Nanobody design against a cyclophilin-like domain

The target is a cyclophilin-like domain-containing protein from Alteromonadales.

Target sequence: MLVIQVGEHTLTADFADNSSAAALQQKLQQGPVTIDMRDYGGMEKVGDLGFTLPRNDEQMDTEAGDIILYLGKAFVIYYDHNSWSLTRLARVNNVSAAEMKRILTGQQLSVTLSLAE

Starting nanobody, numbered sequentially along the chain: QVQLVESGGGLVQPRGSLRLSCAASGFTVSRTRMSWYRQAPGKEREMVSTISGNDGYTNYSDSVKGRFTISRDNAKNTVYLHMNSLKPEDTAVYYCNAGPGPYGPWGQGTQVTVSS

All structures and binding effects described here are computed predictions, not measurements.

Round 1. The starting nanobody, our first reference, receives p.Gly99Leu/p.Gly101Ala/p.Pro105Val in CDR3. Gly99 grazes target Glu44, Asn82 and Trp84, the Gly101 backbone hydrogen-bonds to target Glu44, and Pro105 rests on target Trp84. Predicted binding is greatly reduced. The variant has no reliable placement, perhaps because the loop's shape depends on flexible glycines and a rigid proline.

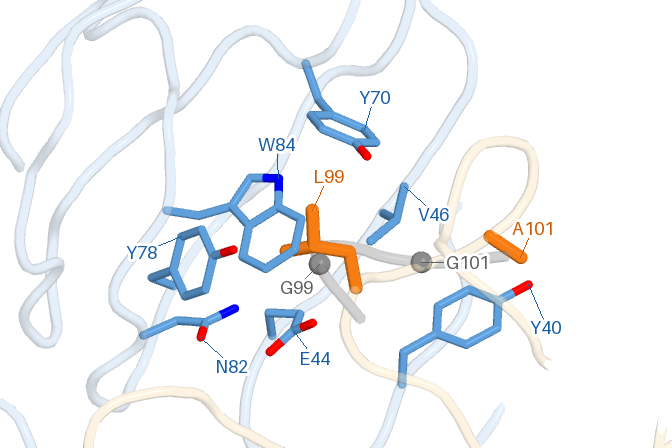
Binder p.Gly99Leu/p.Gly101Ala near target Glu44, Asn82 and Trp84, with old side chains gray, new ones orange and target residues blue. These views use one predicted model apiece and draw its polar contacts as dashes; some don't hold up in repeat predictions, and the text doesn't count them.

Round 2. The mutations p.Gly101Ile/p.Gly104Tyr replace two glycines whose backbones hydrogen-bond to target Glu44 and Tyr70, respectively. The variant is predicted to bind far worse. Its position is uncertain; bulky side chains may keep the backbone from approaching these partners.

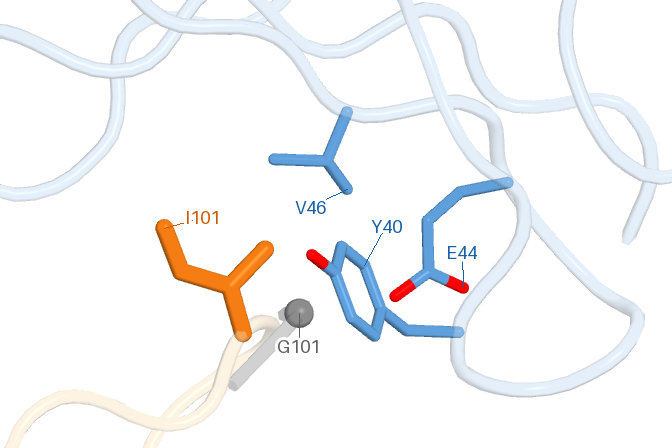
Binder p.Gly101Ile beside target Tyr40, Glu44 and Val46.

Round 3. Next comes p.Asn54Asp/p.Pro100Tyr/p.Tyr103Phe. Asn54, in CDR2, touches target His81; Pro100 sits against target Tyr70, Trp84 and Leu86; and Tyr103 lies across target Val46, Tyr70, Leu71, Lys73 and Ala74. The modelled interface deteriorates sharply. No dependable complex emerges. Losing a compact proline among hydrophobic neighbors is one plausible cause.

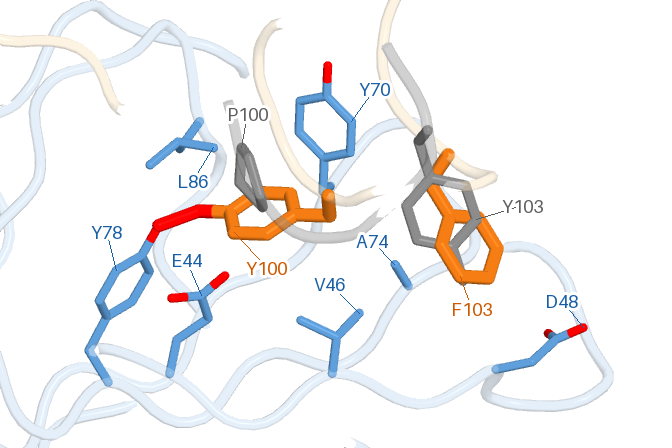
Binder p.Pro100Tyr/p.Tyr103Phe with target Val46, Tyr70, Ala74 and Leu86.

Round 4. With p.Gly99Asn/p.Pro100Arg/p.Tyr103Lys, polar side chains replace the lightly contacting glycine and both rings that meet target Tyr70. The result is far inferior by the score. Its contacts cannot be assigned, but two positive charges probably suit this largely hydrophobic patch poorly.

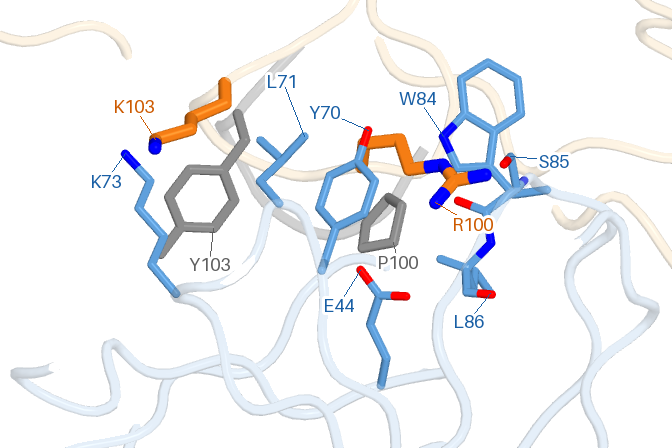
Binder p.Pro100Arg/p.Tyr103Lys, overlaid on the reference pose, near target Tyr70, Lys73 and Trp84.

Round 5. The pair p.Gly99Arg/p.Pro100Val alters the glycine near target Glu44 and the proline against target Trp84. It is predicted to weaken binding greatly. No trustworthy pose results. Arginine can pair with glutamate, but there may be no room here, and valine lacks proline's backbone constraint.

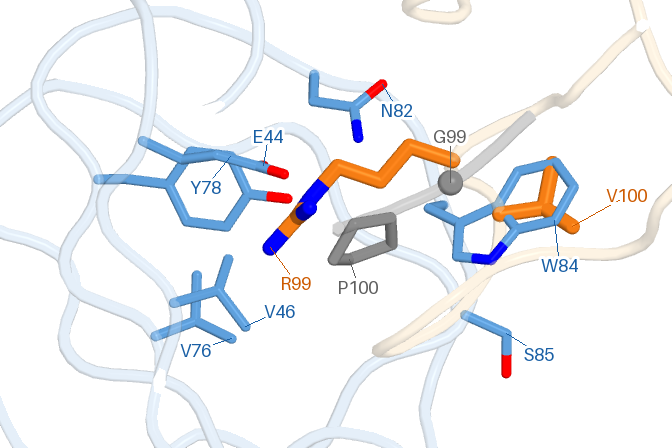
Binder p.Gly99Arg/p.Pro100Val, overlaid on the reference pose, near target Glu44, Asn82 and Trp84.

Round 6. In p.Ser52His/p.Gly101Leu, the CDR2 serine touching target Met43 changes along with the glycine bonded to target Glu44. Predicted binding is reduced. His52 keeps the Met43 contact and hydrogen-bonds to the backbone of target Gly41. Leu101 meets target Tyr40 but loses the Glu44 bond, and binder Asn54 leaves target His81. These losses seem to outweigh the gains.

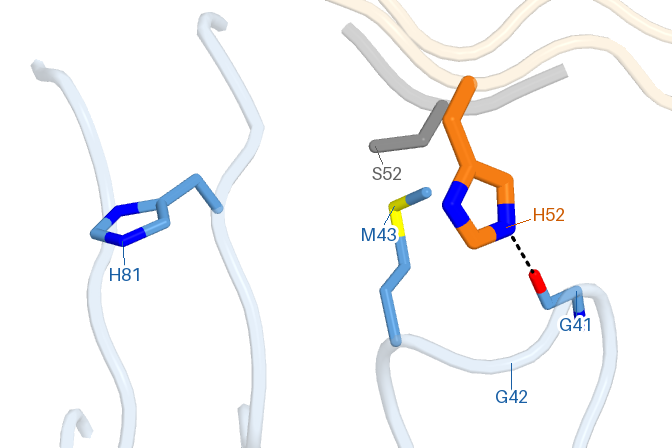
Binder p.Ser52His beside target Gly41, Gly42, Met43 and His81.

Round 7. This round tests p.Thr32Leu/p.Tyr103Glu. Thr32, in CDR1, hydrogen-bonds to the backbone of target Ser83 and touches Trp84, while Tyr103 covers the patch around target Val46. The variant is predicted to bind much worse. It cannot be placed with confidence. Likely liabilities are the lost threonine hydroxyl and a charge facing nonpolar surface.

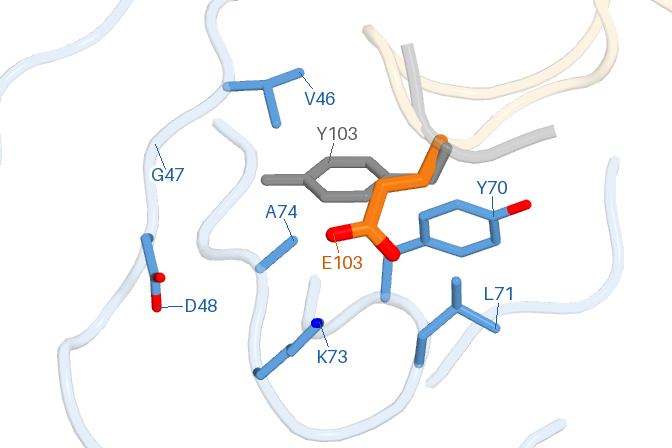
Binder p.Tyr103Glu with target Val46, Asp48, Tyr70 and Lys73.

Round 8. The set p.Phe27Tyr/p.Gly99Thr/p.Pro102Phe changes the CDR1 phenylalanine on target Trp84, the glycine skimming that same ring, and the CDR3 proline on target Tyr40. Predicted binding is sharply reduced. With the pose unresolved, no single mutation can be blamed, although every replacement tried at Gly99 accompanies a large loss.

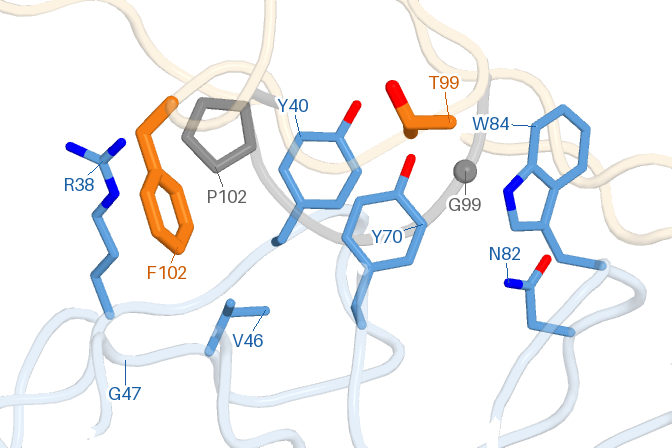
Binder p.Gly99Thr/p.Pro102Phe near target Tyr40, Asn82 and Trp84.

Round 9. Two neighbors grow in p.Tyr103Trp/p.Gly104Met. Both originally contact target Tyr70, the tyrosine by packing and the glycine through a backbone hydrogen bond. By the score, this variant is far inferior. It finds no convincing arrangement, possibly because the added bulk crowds the loop.

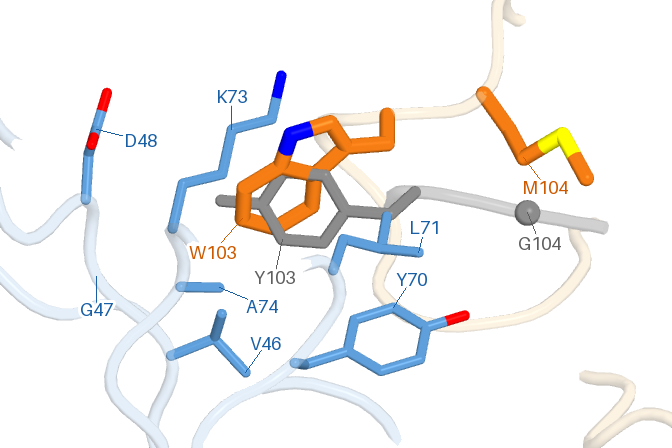
Binder p.Tyr103Trp/p.Gly104Met with target Val46, Tyr70 and Leu71.

Round 10. The mutations are p.Thr32Ser/p.Ser52Arg/p.Asp55Gly. Thr32 engages target Ser83 and Trp84, Ser52 touches target Met43, and Asp55 in CDR2 has no lasting contact. The modelled interface improves, and this design becomes the reference. Ser32 preserves threonine's contacts, and Gly55 still has no steady partner. Arg52 trades the Met43 contact for a salt bridge to target Asp80 and a hydrogen bond to the backbone of target Gly42. Arginine's reach and charge are a likely explanation, though it is not tested alone.

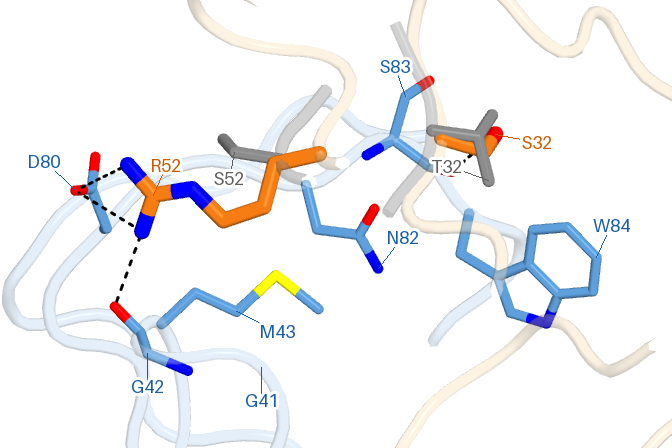
Binder p.Thr32Ser/p.Ser52Arg with target Gly42, Asp80, Ser83 and Trp84.

Round 11. CDR1 receives p.Arg31Tyr/p.Ser32Gln. Arg31 forms a salt bridge with target Asp61, and both its backbone and Ser32 hydrogen-bond to the backbone of target Ser83. The pair is predicted to weaken binding substantially. Tyr31 only brushes Ser83, while Gln32 leans on target Ser83 and Trp84 without the hydrogen bond. Packing apparently cannot replace this polar network.

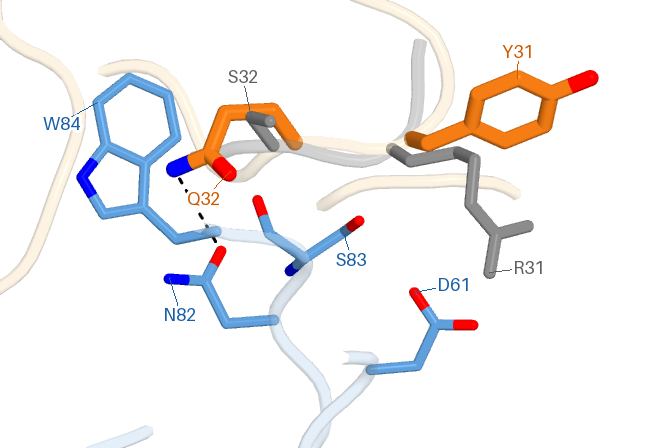
Binder p.Arg31Tyr/p.Ser32Gln near target Asp61, Ser83 and Trp84.

Round 12. Three consecutive residues change in p.Gly101Leu/p.Pro102Tyr/p.Tyr103Trp. The originals contact target Glu44, Tyr40 and the Val46 patch, respectively. The modelled interface deteriorates severely. Locally, the contacts do not explain why: Leu101 keeps the Glu44 bond and adds target Tyr40 and Gly41, Tyr102 stays on Tyr40, and Trp103 exchanges target Leu71 for Asp48. Elsewhere, binder Arg31 loses its bond to target Ser83 and binder Asn54 leaves target His81, suggesting that a bulkier CDR3 displaces the other loops.

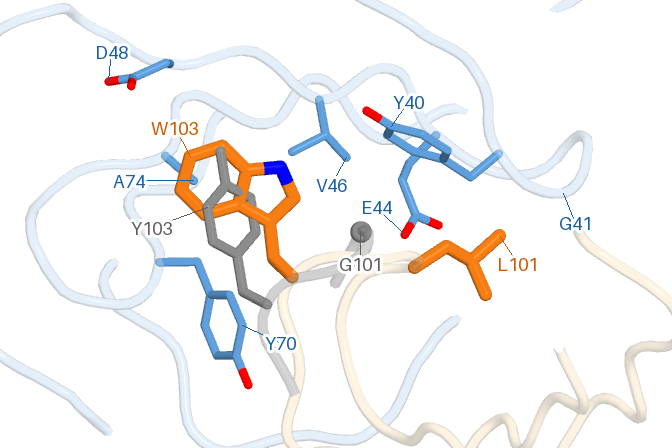
Binder p.Gly101Leu/p.Tyr103Trp with target Tyr40, Glu44, Asp48 and Tyr70.

Round 13. Here the change is p.Arg33Leu/p.Tyr103Phe. Arg33, in CDR1, lies against target Met43 and hydrogen-bonds through its backbone to target Asn82; Tyr103 spans the Val46 patch. Predicted binding is much reduced. Leu33 keeps both contacts and adds target Gly41, whereas Phe103 no longer reaches target Leu71 or Lys73. The missing hydroxyl may matter, as may the lost charge near target Glu44, Arg33's salt-bridge partner in the starting design.

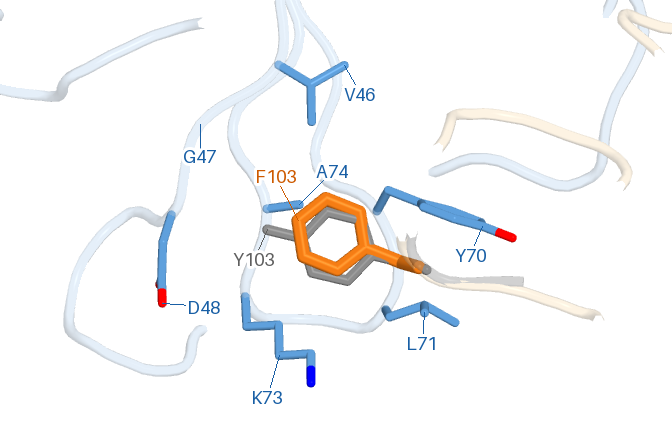
Binder p.Tyr103Phe beside target Val46, Tyr70, Leu71 and Lys73.

Round 14. The pair p.Tyr57Phe/p.Pro102Thr alters a CDR2 tyrosine with no persistent contact and the proline on target Tyr40. This design is far superior by the score and becomes the reference. Thr102 still rests on Tyr40 and Phe57 gains no steady partner, so the contacts leave the gain unexplained. Removing proline's constraint might let CDR3 settle better, but either mutation could be responsible.

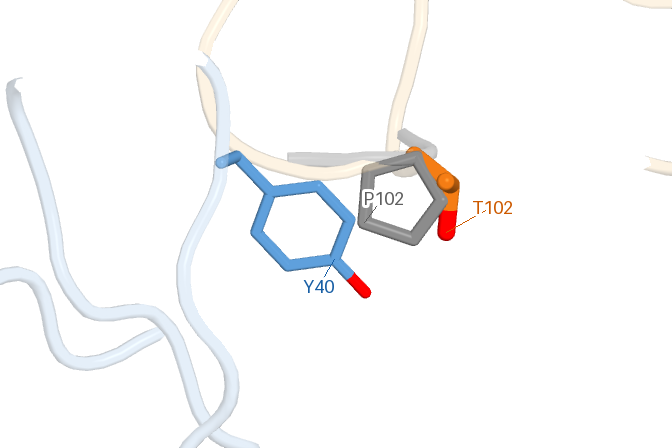
Binder p.Pro102Thr beside target Tyr40.

Round 15. With p.Phe27His/p.Gly101Tyr/p.Tyr103Lys, the residues contacting target Trp84, Glu44 and the Val46 patch change together. The variant is predicted to bind far worse. His27 stays on Trp84, joined by binder Val2. Tyr101 keeps its backbone bond and covers target Tyr40, Val46, Tyr70 and Ala74, but Lys103 merely grazes target Tyr70 and Leu71, and binder Gly104 loses its bond to Tyr70. A ring at position 101 seems a poor substitute for one at 103.

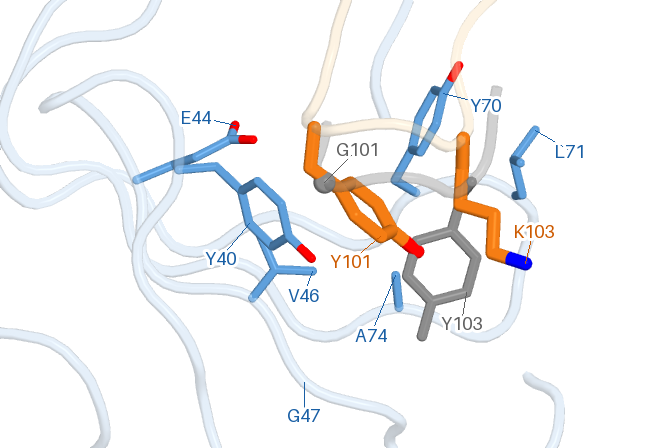
Binder p.Gly101Tyr/p.Tyr103Lys with target Tyr40, Glu44, Val46 and Tyr70.

Round 16. Both mutations in p.Phe27Tyr/p.Met34Val fall in CDR1, where Phe27 touches target Trp84 and Met34 has no stable target contact. Predicted binding is improved, making this the reference. Tyr27 packs against target Gln59, Ser83, Trp84 and Ser85, and hydrogen-bonds to Ser83 and the Trp84 backbone. Binder Val2, in the framework, also meets Trp84. The hydroxyl plausibly adds polar anchoring while preserving aromatic packing, though Val34 may contribute. The same tyrosine appears in round 8, which suggests that loss came from the CDR3 mutations.

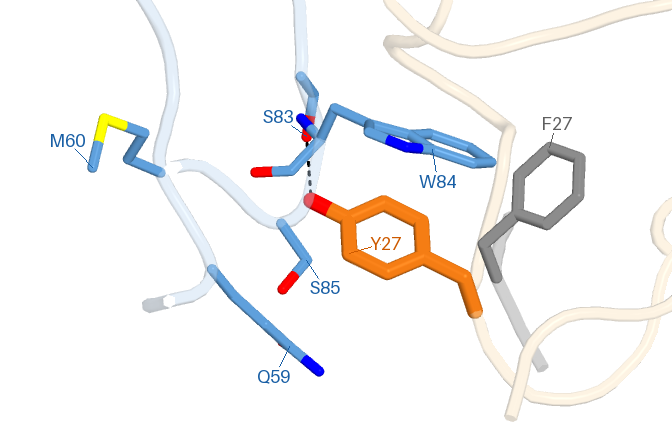
Binder p.Phe27Tyr with target Gln59, Ser83, Trp84 and Ser85.

The best design carries p.Phe27Tyr/p.Thr32Ser/p.Met34Val/p.Ser52Arg/p.Asp55Gly/p.Tyr57Phe/p.Pro102Thr, accumulated in rounds 10, 14 and 16. It has a confidently modelled interface and is predicted to bind far better than the starting nanobody.

Final sequence: QVQLVESGGGLVQPRGSLRLSCAASGYTVSRSRVSWYRQAPGKEREMVSTIRGNGGFTNYSDSVKGRFTISRDNAKNTVYLHMNSLKPEDTAVYYCNAGPGTYGPWGQGTQVTVSS

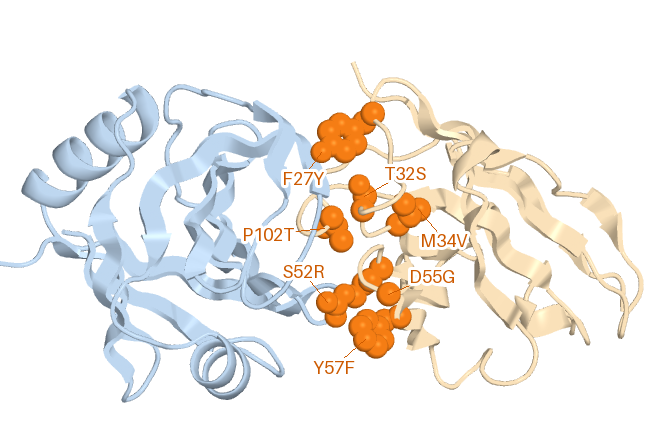
The whole final complex, with the target pale blue, the binder pale orange and side chains that differ from the start as orange spheres.

The predictions favor a binder that surrounds target Trp84, here with Val2, Tyr27, Ser32, Ala98, Pro100 and Pro105, and lays Tyr103 over target Val46 and Tyr70. Polar contacts complete the fit. At binder position 27 they favor a ring that can hydrogen-bond, and at 32 a small hydroxyl side chain facing the backbone of target Ser83. Arginines at 31 and 52 pair with target Asp61 and Asp80, while binder Arg33 holds target Met43 and Asn82.

In CDR3, the predictions favor glycines at 99, 101 and 104, the latter two offering their backbones to target Glu44 and Tyr70, and they accommodate threonine at 102 against target Tyr40. They disfavor designs that enlarge those glycines, replace binder Pro100 or Tyr103 even with aromatic residues, or give up CDR1 hydrogen bonds for extra packing. Because every round combines mutations, each single-position preference remains an inference.